# Refining a minibinder against an IrrE N-terminal-like domain

The starting design is a 63-residue minibinder against a bacterial IrrE N-terminal-like domain-containing protein.

Target sequence: MRRAKSAKTLRHEATNVLEEFGVRKPPVPVEKIATSLGARLKYSPFDGELAGMLIRGDEGTVIGVNSLHHINRQRFTIAHECGHLLLHKGKDVHIDRSFRVNKRDEKSSQAVDPEEIEANRFAAELLMPYDMIVKELVDYHIDIEDEEQLKELADKYQVSVQALTHRITNVLDDLF

Starting design: RVSSDQYDDYLFEFVMEALELGTFDGDVIEARVETEYVEIDGELWLRIRLDFDSGQTFVRLFN

Modelled complex:
Amino acid sequence: MRRAKSAKTLRHEATNVLEEFGVRKPPVPVEKIATSLGARLKYSPFDGELAGMLIRGDEGTVIGVNSLHHINRQRFTIAHECGHLLLHKGKDVHIDRSFRVNKRDEKSSQAVDPEEIEANRFAAELLMPYDMIVKELVDYHIDIEDEEQLKELADKYQVSVQALTHRITNVLDDLF
Amino acid sequence: RVSSDQYDDYLFEFVMEALELGTFDGDVIEARVETEYVEIDGELWLRIRLDFDSGQTFVRLFN
């Protein structure tokens, strides 16, 4: 099992996409990016744990999105599948089921697919671009313990507060 | 022949159907897709085959 590509490598890939599509400020238009990459978005109610899918058929490419999920989670799913589309040769059909880890602890389930790690890192880098987040932290003196500030910033980027908080932690760790 | 929009609709519908009919384990489910046009009794049909890594195979014809 190979190692997943680093966050810096995936940052480069995401930055190239953002520059190609002229994205200079949040929110990142991930739906338009996906369709410009050649995918058709299909929204359907899936069973509750199914996150999304990437289908690369002979005559078309489809990203399936669970319409039962909150819109911000749907956007992350689209970014994740764009990661697979751009970075991985993969199978013709790729379906991401639940990532819930009941009875998964440090001792029992550590087999993590490098391509899934890369797709998640790509999605975070695309939706919450490194340079934009650094600017937010510097220009606005964000207090990471102030829940209302985090919520406002998450709304600005159209991501969940959980995703934004995780992103800020990662960016701060990289800076220092 | 079908448009790319119709192809995408058929393929997505068929994948959703296969997920309901089959039995799958794990957090990631993957398959290969084979598409071809076949003539049956003078009519042209779109045949889609899904070969899942589980070993399950599904085939459907569209007209």
């Amino acid at each position: 099992m190979r190692r997943a590509k680093s966050a810096k490598t995936l940052r480069h890939e995401a930055t190239n996409v953002l520059e190609e599509f002229g994205v200079r400020k949040p929110p990142v238009p991930v739906e338009k990016i996906a369709t410009s990459l050649g995918a058709r978005l299909k929204y359907s109610p899936f069973d509750g744990e199914l996150a999304g899918m990437l289908i690369r058929g002979d005559e078309g490419t489809v990203i399936g999105v669970n319409s039962l999920h909150h819109i911000n989670r749907q956007r992350f799913t689209i970014a994740h599948e764009c990661g697979h589309l751009l970075l991985h040769k993969g199978k013709d059909v790729h379906i991401d089921r639940s990532f819930r880890v009941n009875k998964r602890d440090e001792k029992s389930s550590q087999a993590v697919d490098p391509e899934e790690i890369e797709a998640n890192r790509f999605a975070a880098e695309l939706l919450m671009p490194y340079d934009m987040i650094v600017k937010e932290l510097v220009d606005y003196h964000i207090d990471i313990e102030d829940e209302e500030q985090l919520k406002e910033l998450a709304d600005k980027y159209q991501v969940s507060v959980q995703a934004l908080t995780h992103r800020i932690t990662n960016v701060l760790d990289d800076l220092f | 022949r079908v448009s790319s929009d119709q192809y995408d609709d058929y393929l997505f519908e068929f994948v959703m159907e296969a997920l309901e009919l089959g039995t799958f384990d794990g957090d990631v489910i993957e398959a290969r897709v084979e598409t071809e046009y076949v003539e049956i009794d003078g009519e042209l049909w779109l045949r889609i085959r899904l070969d899942f890594d589980s070993g399950q195979t599904f085939v459907r014809l569209f007209n």

The binder's first helix lies across the target's strands, with L11 and V15 against target I55 and F12 against target F46 and M53. Its first strand pairs, backbone to backbone, with target D92, V93 and I95. Around this core, binder acids form salt bridges with target R40, K42 and K91.

All structures and outcomes here are computed predictions, untested by experiment.

## Trial 1: D25E

With D25E, predicted binding improves over the starting design. This binder loop residue only grazes target R97, whether it is aspartate or the longer glutamate, so the contacts do not explain the gain. E25 is carried forward.

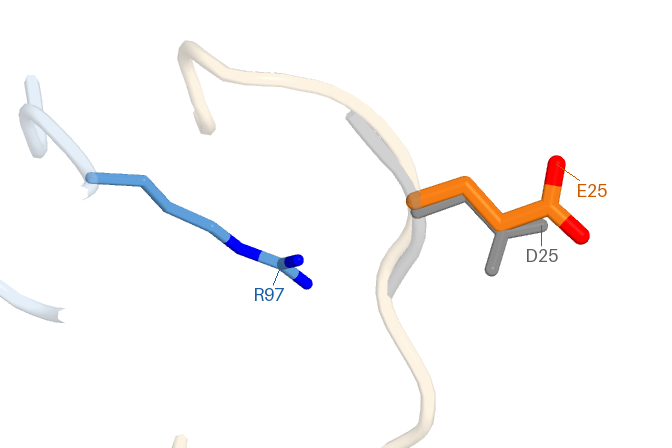
D25E beside target R97, with the old side chain gray, the new one orange and target residues blue. These views use one predicted model apiece and draw its polar contacts as dashes; the description keeps to bonds found in a majority of the models.

## Trial 2: D8F

D8F makes predicted binding stronger. In the binder's helix, D8 forms a salt bridge with target R40 and rests against R40 and V62. Phenylalanine gives up the charge pair but keeps both packing partners and reaches target E59 and G60. The extra covered surface may outweigh the lost bridge. F8 is kept.

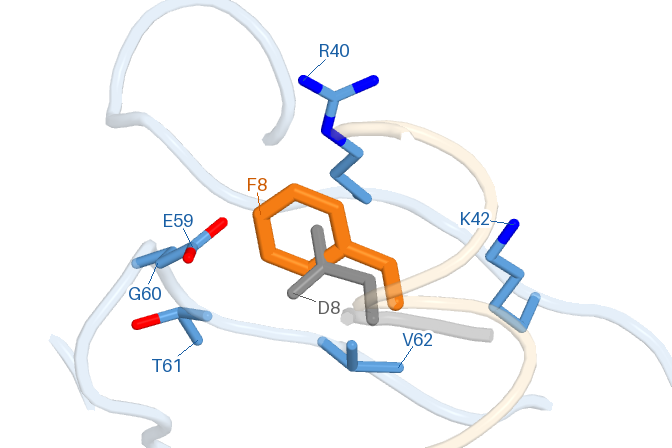
D8F with target R40, K42, E59, G60, T61 and V62.

## Trial 3: A31Q

Applied to this binder, A31Q is predicted to be highly detrimental. A31, in the first strand, makes backbone hydrogen bonds with target D92 and V93. Glutamine still touches V93, but those bonds disappear, suggesting that a long polar side chain disrupts the strand pairing. A31 stays.

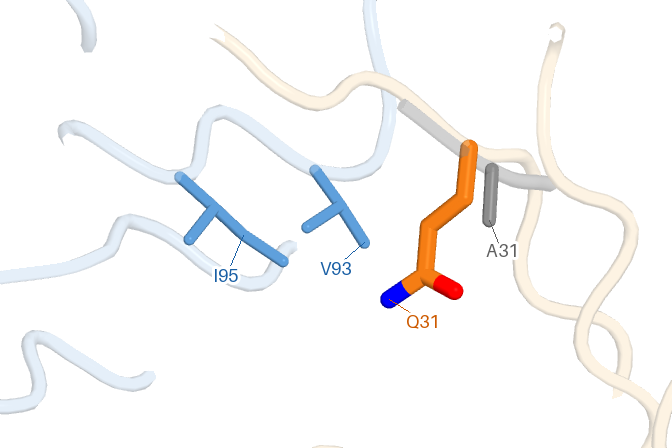
A31Q with target V93 and I95.

## Trial 4: L11A

Modelled binding by the L11A variant falls far behind that of the best design so far. Leucine sits against target I55, which alanine hardly reaches, and nearby binder Y7 loses its hydrogen bonds to the target's D58 and E59 backbone. The helix seems to need hydrophobic bulk here to seat properly, and L11 remains.

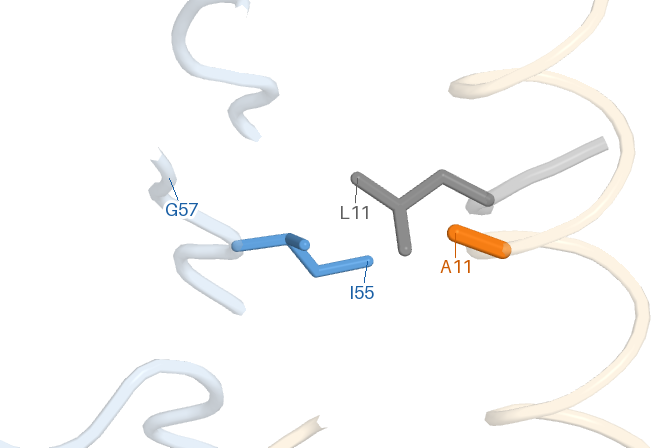
L11A with target I55 and G57.

## Trial 5: V33M

Versus the best design so far, V33M is expected to bind better. Valine, in the first strand, touches target D92 and hydrogen-bonds to it through the backbone. Methionine preserves this and extends to target I55 and V93, probably filling hydrophobic space beyond valine's reach. M33 joins the design.

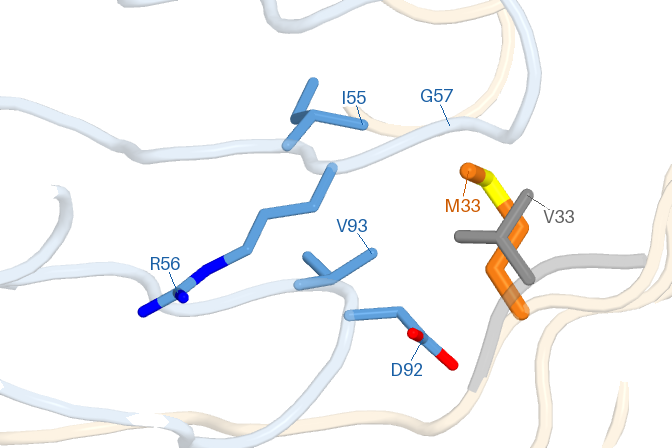
V33M with target I55, R56, G57, D92 and V93.

## Trial 6: F24L, A31E and L50T

Once F24L, A31E and L50T are introduced, the design becomes a much weaker binder in the prediction. Binder position 24 trades a backbone hydrogen bond to target R97 for contact with I95, and position 50, in the second strand, loses its faint touch on target V93. E31 loses the strand pairing. That echoes A31Q, although no single replacement can be blamed. All three are dropped.

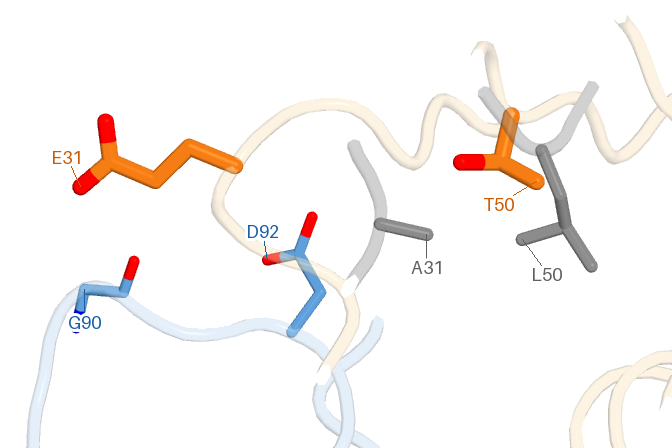
A31E and L50T with target G90 and D92, the old binder laid onto the new pose.

## Trial 7: F24Y

With F24Y, predicted binding is essentially unchanged. Both residues hydrogen-bond to target R97 through the binder's loop backbone, so the added hydroxyl appears to offer nothing new. F24 stays.

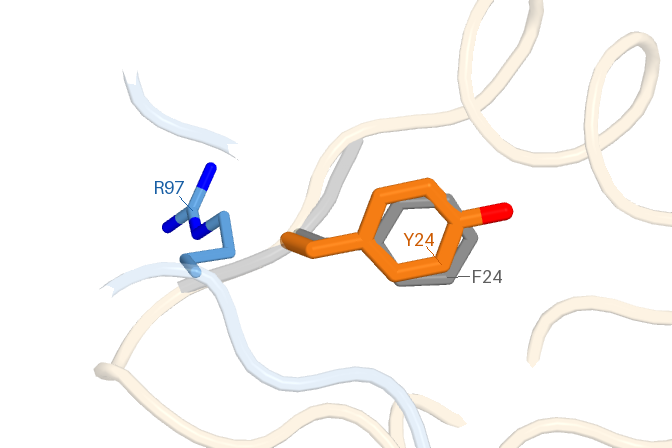
F24Y beside target R97.

## Trial 8: L11F, L50Q and D53A

L11F, L50Q and D53A together make predicted binding far weaker. Beforehand, binder L11 rests on target I55, L50 brushes V93 and D53 forms a salt bridge with K91. The variant cannot be placed reliably on the target, so its contacts are unknown. Crowding by the ring, a polar residue at 50 or the removed charge could each contribute. None is kept.

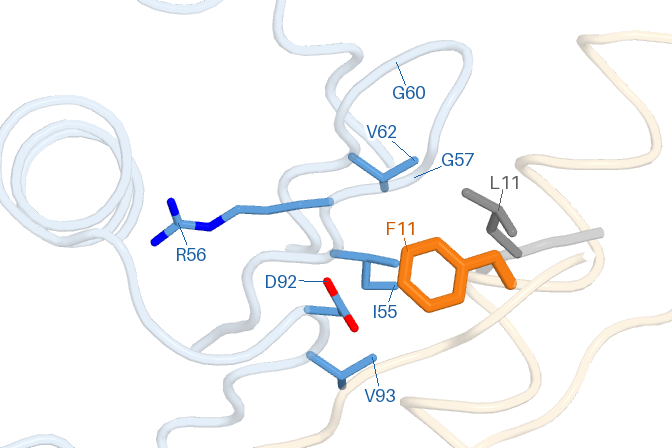
L11F with target I55, R56, G57, G60, V62, D92 and V93, the variant laid onto the earlier design's pose.

## Trial 9: F8A, I29L and E30T

Applied together, F8A, I29L and E30T are predicted to benefit binding. Binder position 8 withdraws from target G60, T61 and V62 and touches just R40, while binder Y7 gains contact with target G57 and G60. L29 keeps its backbone pairing with target I95 and adds packing against R97. T30 still lies against target K91 and H94, without glutamate's hydrogen bond to H94.

The credit cannot be divided, but the ring at position 8 is evidently dispensable in this combination. All three replacements are carried forward.

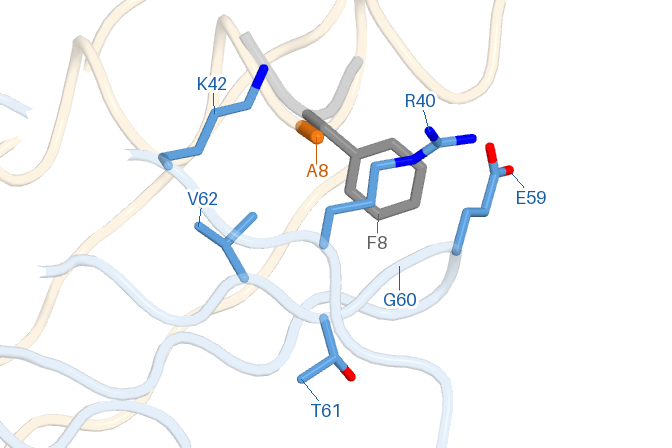
F8A with target R40, K42, E59, G60, T61 and V62.

## Trial 10: D5N

Computed binding by the D5N variant resembles that of the best design so far. Near the start of the binder's helix, a salt bridge to target R40 becomes a hydrogen bond, so a neutral polar partner seems sufficient. D5 remains.

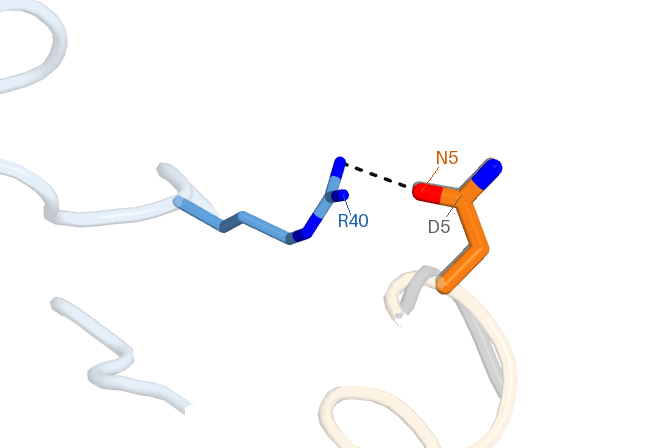
D5N beside target R40.

## Trial 11: R32K

Versus the best design so far, R32K is predicted to bind about equally well. Arginine, in the binder's first strand, only skims target D92. Lysine keeps the charge, lies against target K91 and hydrogen-bonds to the G90 backbone, but these new contacts bring no clear gain. R32 stays.

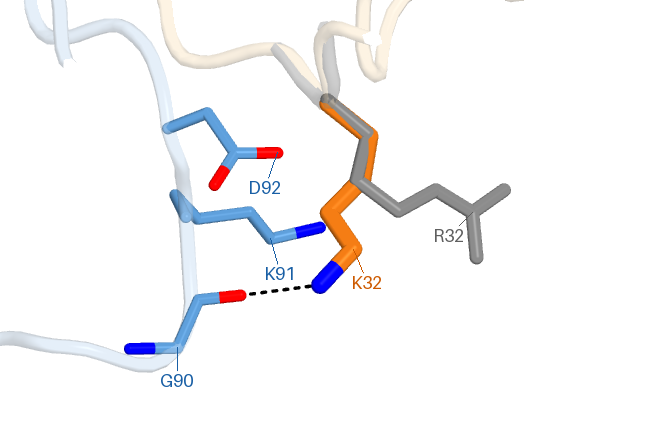
R32K with target G90, K91 and D92.

## Trial 12: Y7S

Once Y7S is introduced, the design is expected to be a far weaker binder. Tyrosine reaches from the helix to target G57, E59 and G60 and hydrogen-bonds to the backbone of D58 and E59. Serine retains only contact with E59. Glycines leave the backbone exposed, which probably suits a flat ring bearing a hydroxyl. Y7 is retained.

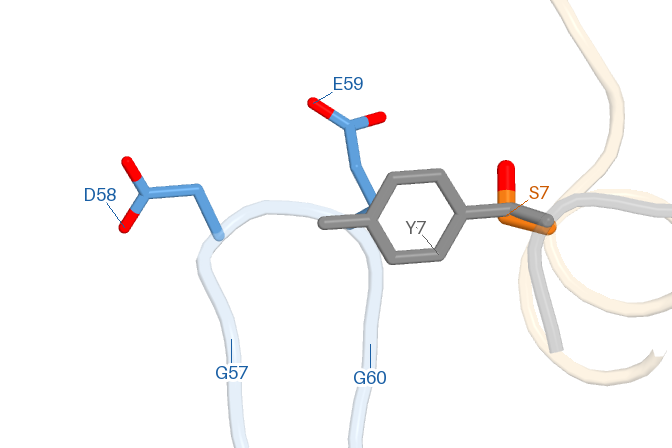
Y7S with target G57, D58, E59 and G60.

## Trial 13: F52L

With F52L, predicted binding deteriorates sharply. F52 reaches from the binder's second strand to target I95, whereas leucine makes no lasting contact with the target. Binder D27 also loses its hold on target S98. The larger ring may both cover I95 and support the binder's own fold. F52 stays.

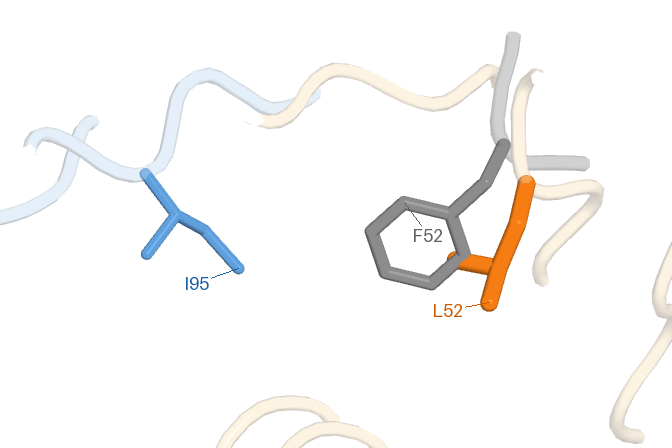
F52L beside target I95.

## Trial 14: F12L

F12L makes little difference to modelled binding. In the helix, phenylalanine spans target K42, S44, F46, M53 and V62, while leucine keeps only F46 and M53. That hydrophobic patch may be what matters most, though new contacts from binder D5 and A8 to target K42 could also compensate. F12 remains.

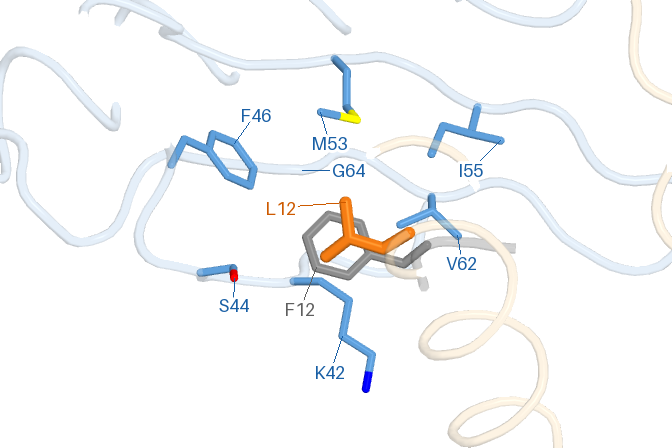
F12L with target K42, S44, F46, M53, I55, V62 and G64.

## Trial 15: L11M

Applied to this binder, L11M is predicted to be roughly neutral. Methionine holds on to target I55 and exchanges V62 for G57 and G60. Unlike alanine, it is long enough to reach I55 well, which may explain the tolerance. L11 is kept.

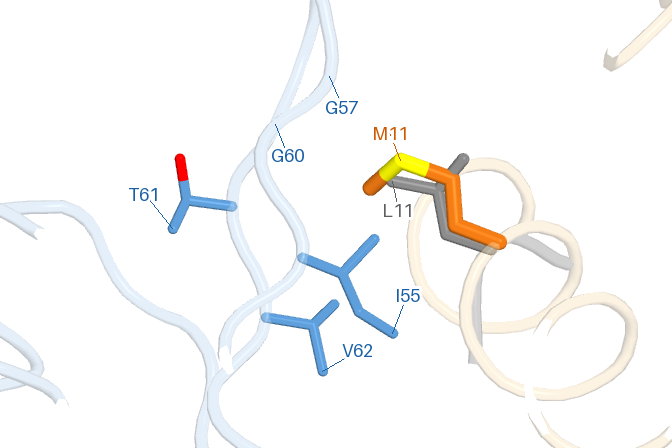
L11M with target I55, G57, G60, T61 and V62.

## Trial 16: Y7R, M16S and L50V

Predicted binding by the Y7R, M16S and L50V variant trails far behind that of the best design so far. R7 touches target E59 but loses tyrosine's hydrogen bonds and glycine contacts, much as serine does. S16 scarcely reaches target F46 and M53, where methionine packs, and V50 loses leucine's light contact with V93. Any of these could contribute, and all are discarded.

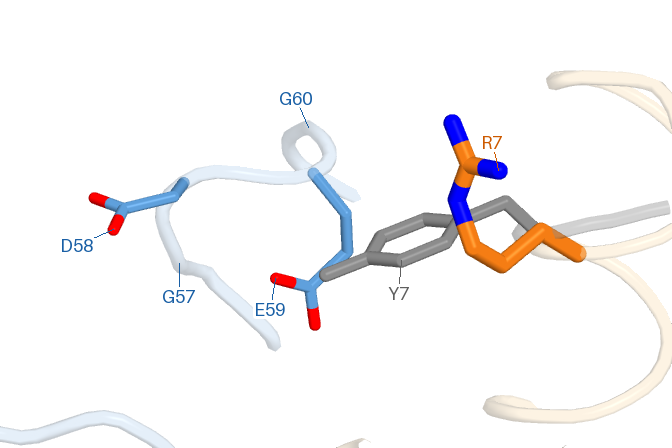
Y7R with target G57, D58, E59 and G60.

## The resulting design

The best design overall comes from trial 9 and differs from the start by D8A, D25E, I29L, E30T and V33M. It is predicted to bind far better than the starting design, with a confidently modelled interface.

Final design: RVSSDQYADYLFEFVMEALELGTFEGDVLTARMETEYVEIDGELWLRIRLDFDSGQTFVRLFN

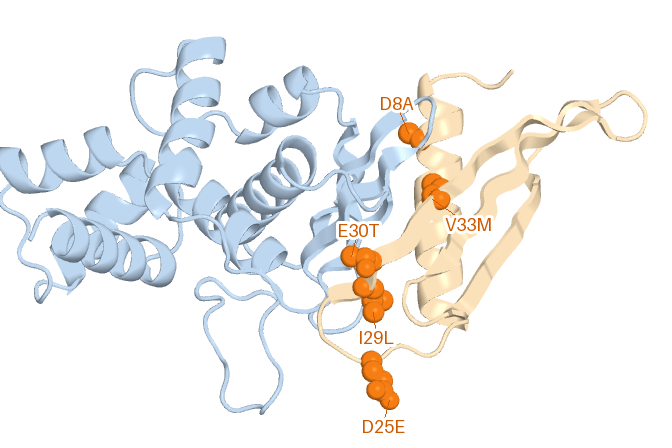
The whole final complex, with the target pale blue, the binder pale orange and side chains that differ from the start as orange spheres.

## What this target wants from a binder

The predictions favor backbone pairing with target D92, V93 and I95, with a small alanine at binder position 31. Around that pairing they favor hydrophobic side chains with enough reach: leucine or methionine at 11 for target I55, methionine at 33 for I55 and V93, and phenylalanine at 52 for I95. Target F46 and M53 accept phenylalanine or leucine at binder position 12, and the target's G57 to G60 turn is best served by tyrosine at 7.

Conservative replacements at binder positions 5, 24 and 32 are tolerated, and position 8 needs no acid. Glutamate is favored at 25 for unclear reasons, while L29 and T30 are supported only in combination with A8. The predictions argue against long polar residues at 31 and against shrinking 7, 11 or 52. Replacements at 16, 50 and 53 appear only in unfavorable combinations, so their individual effects remain unknown.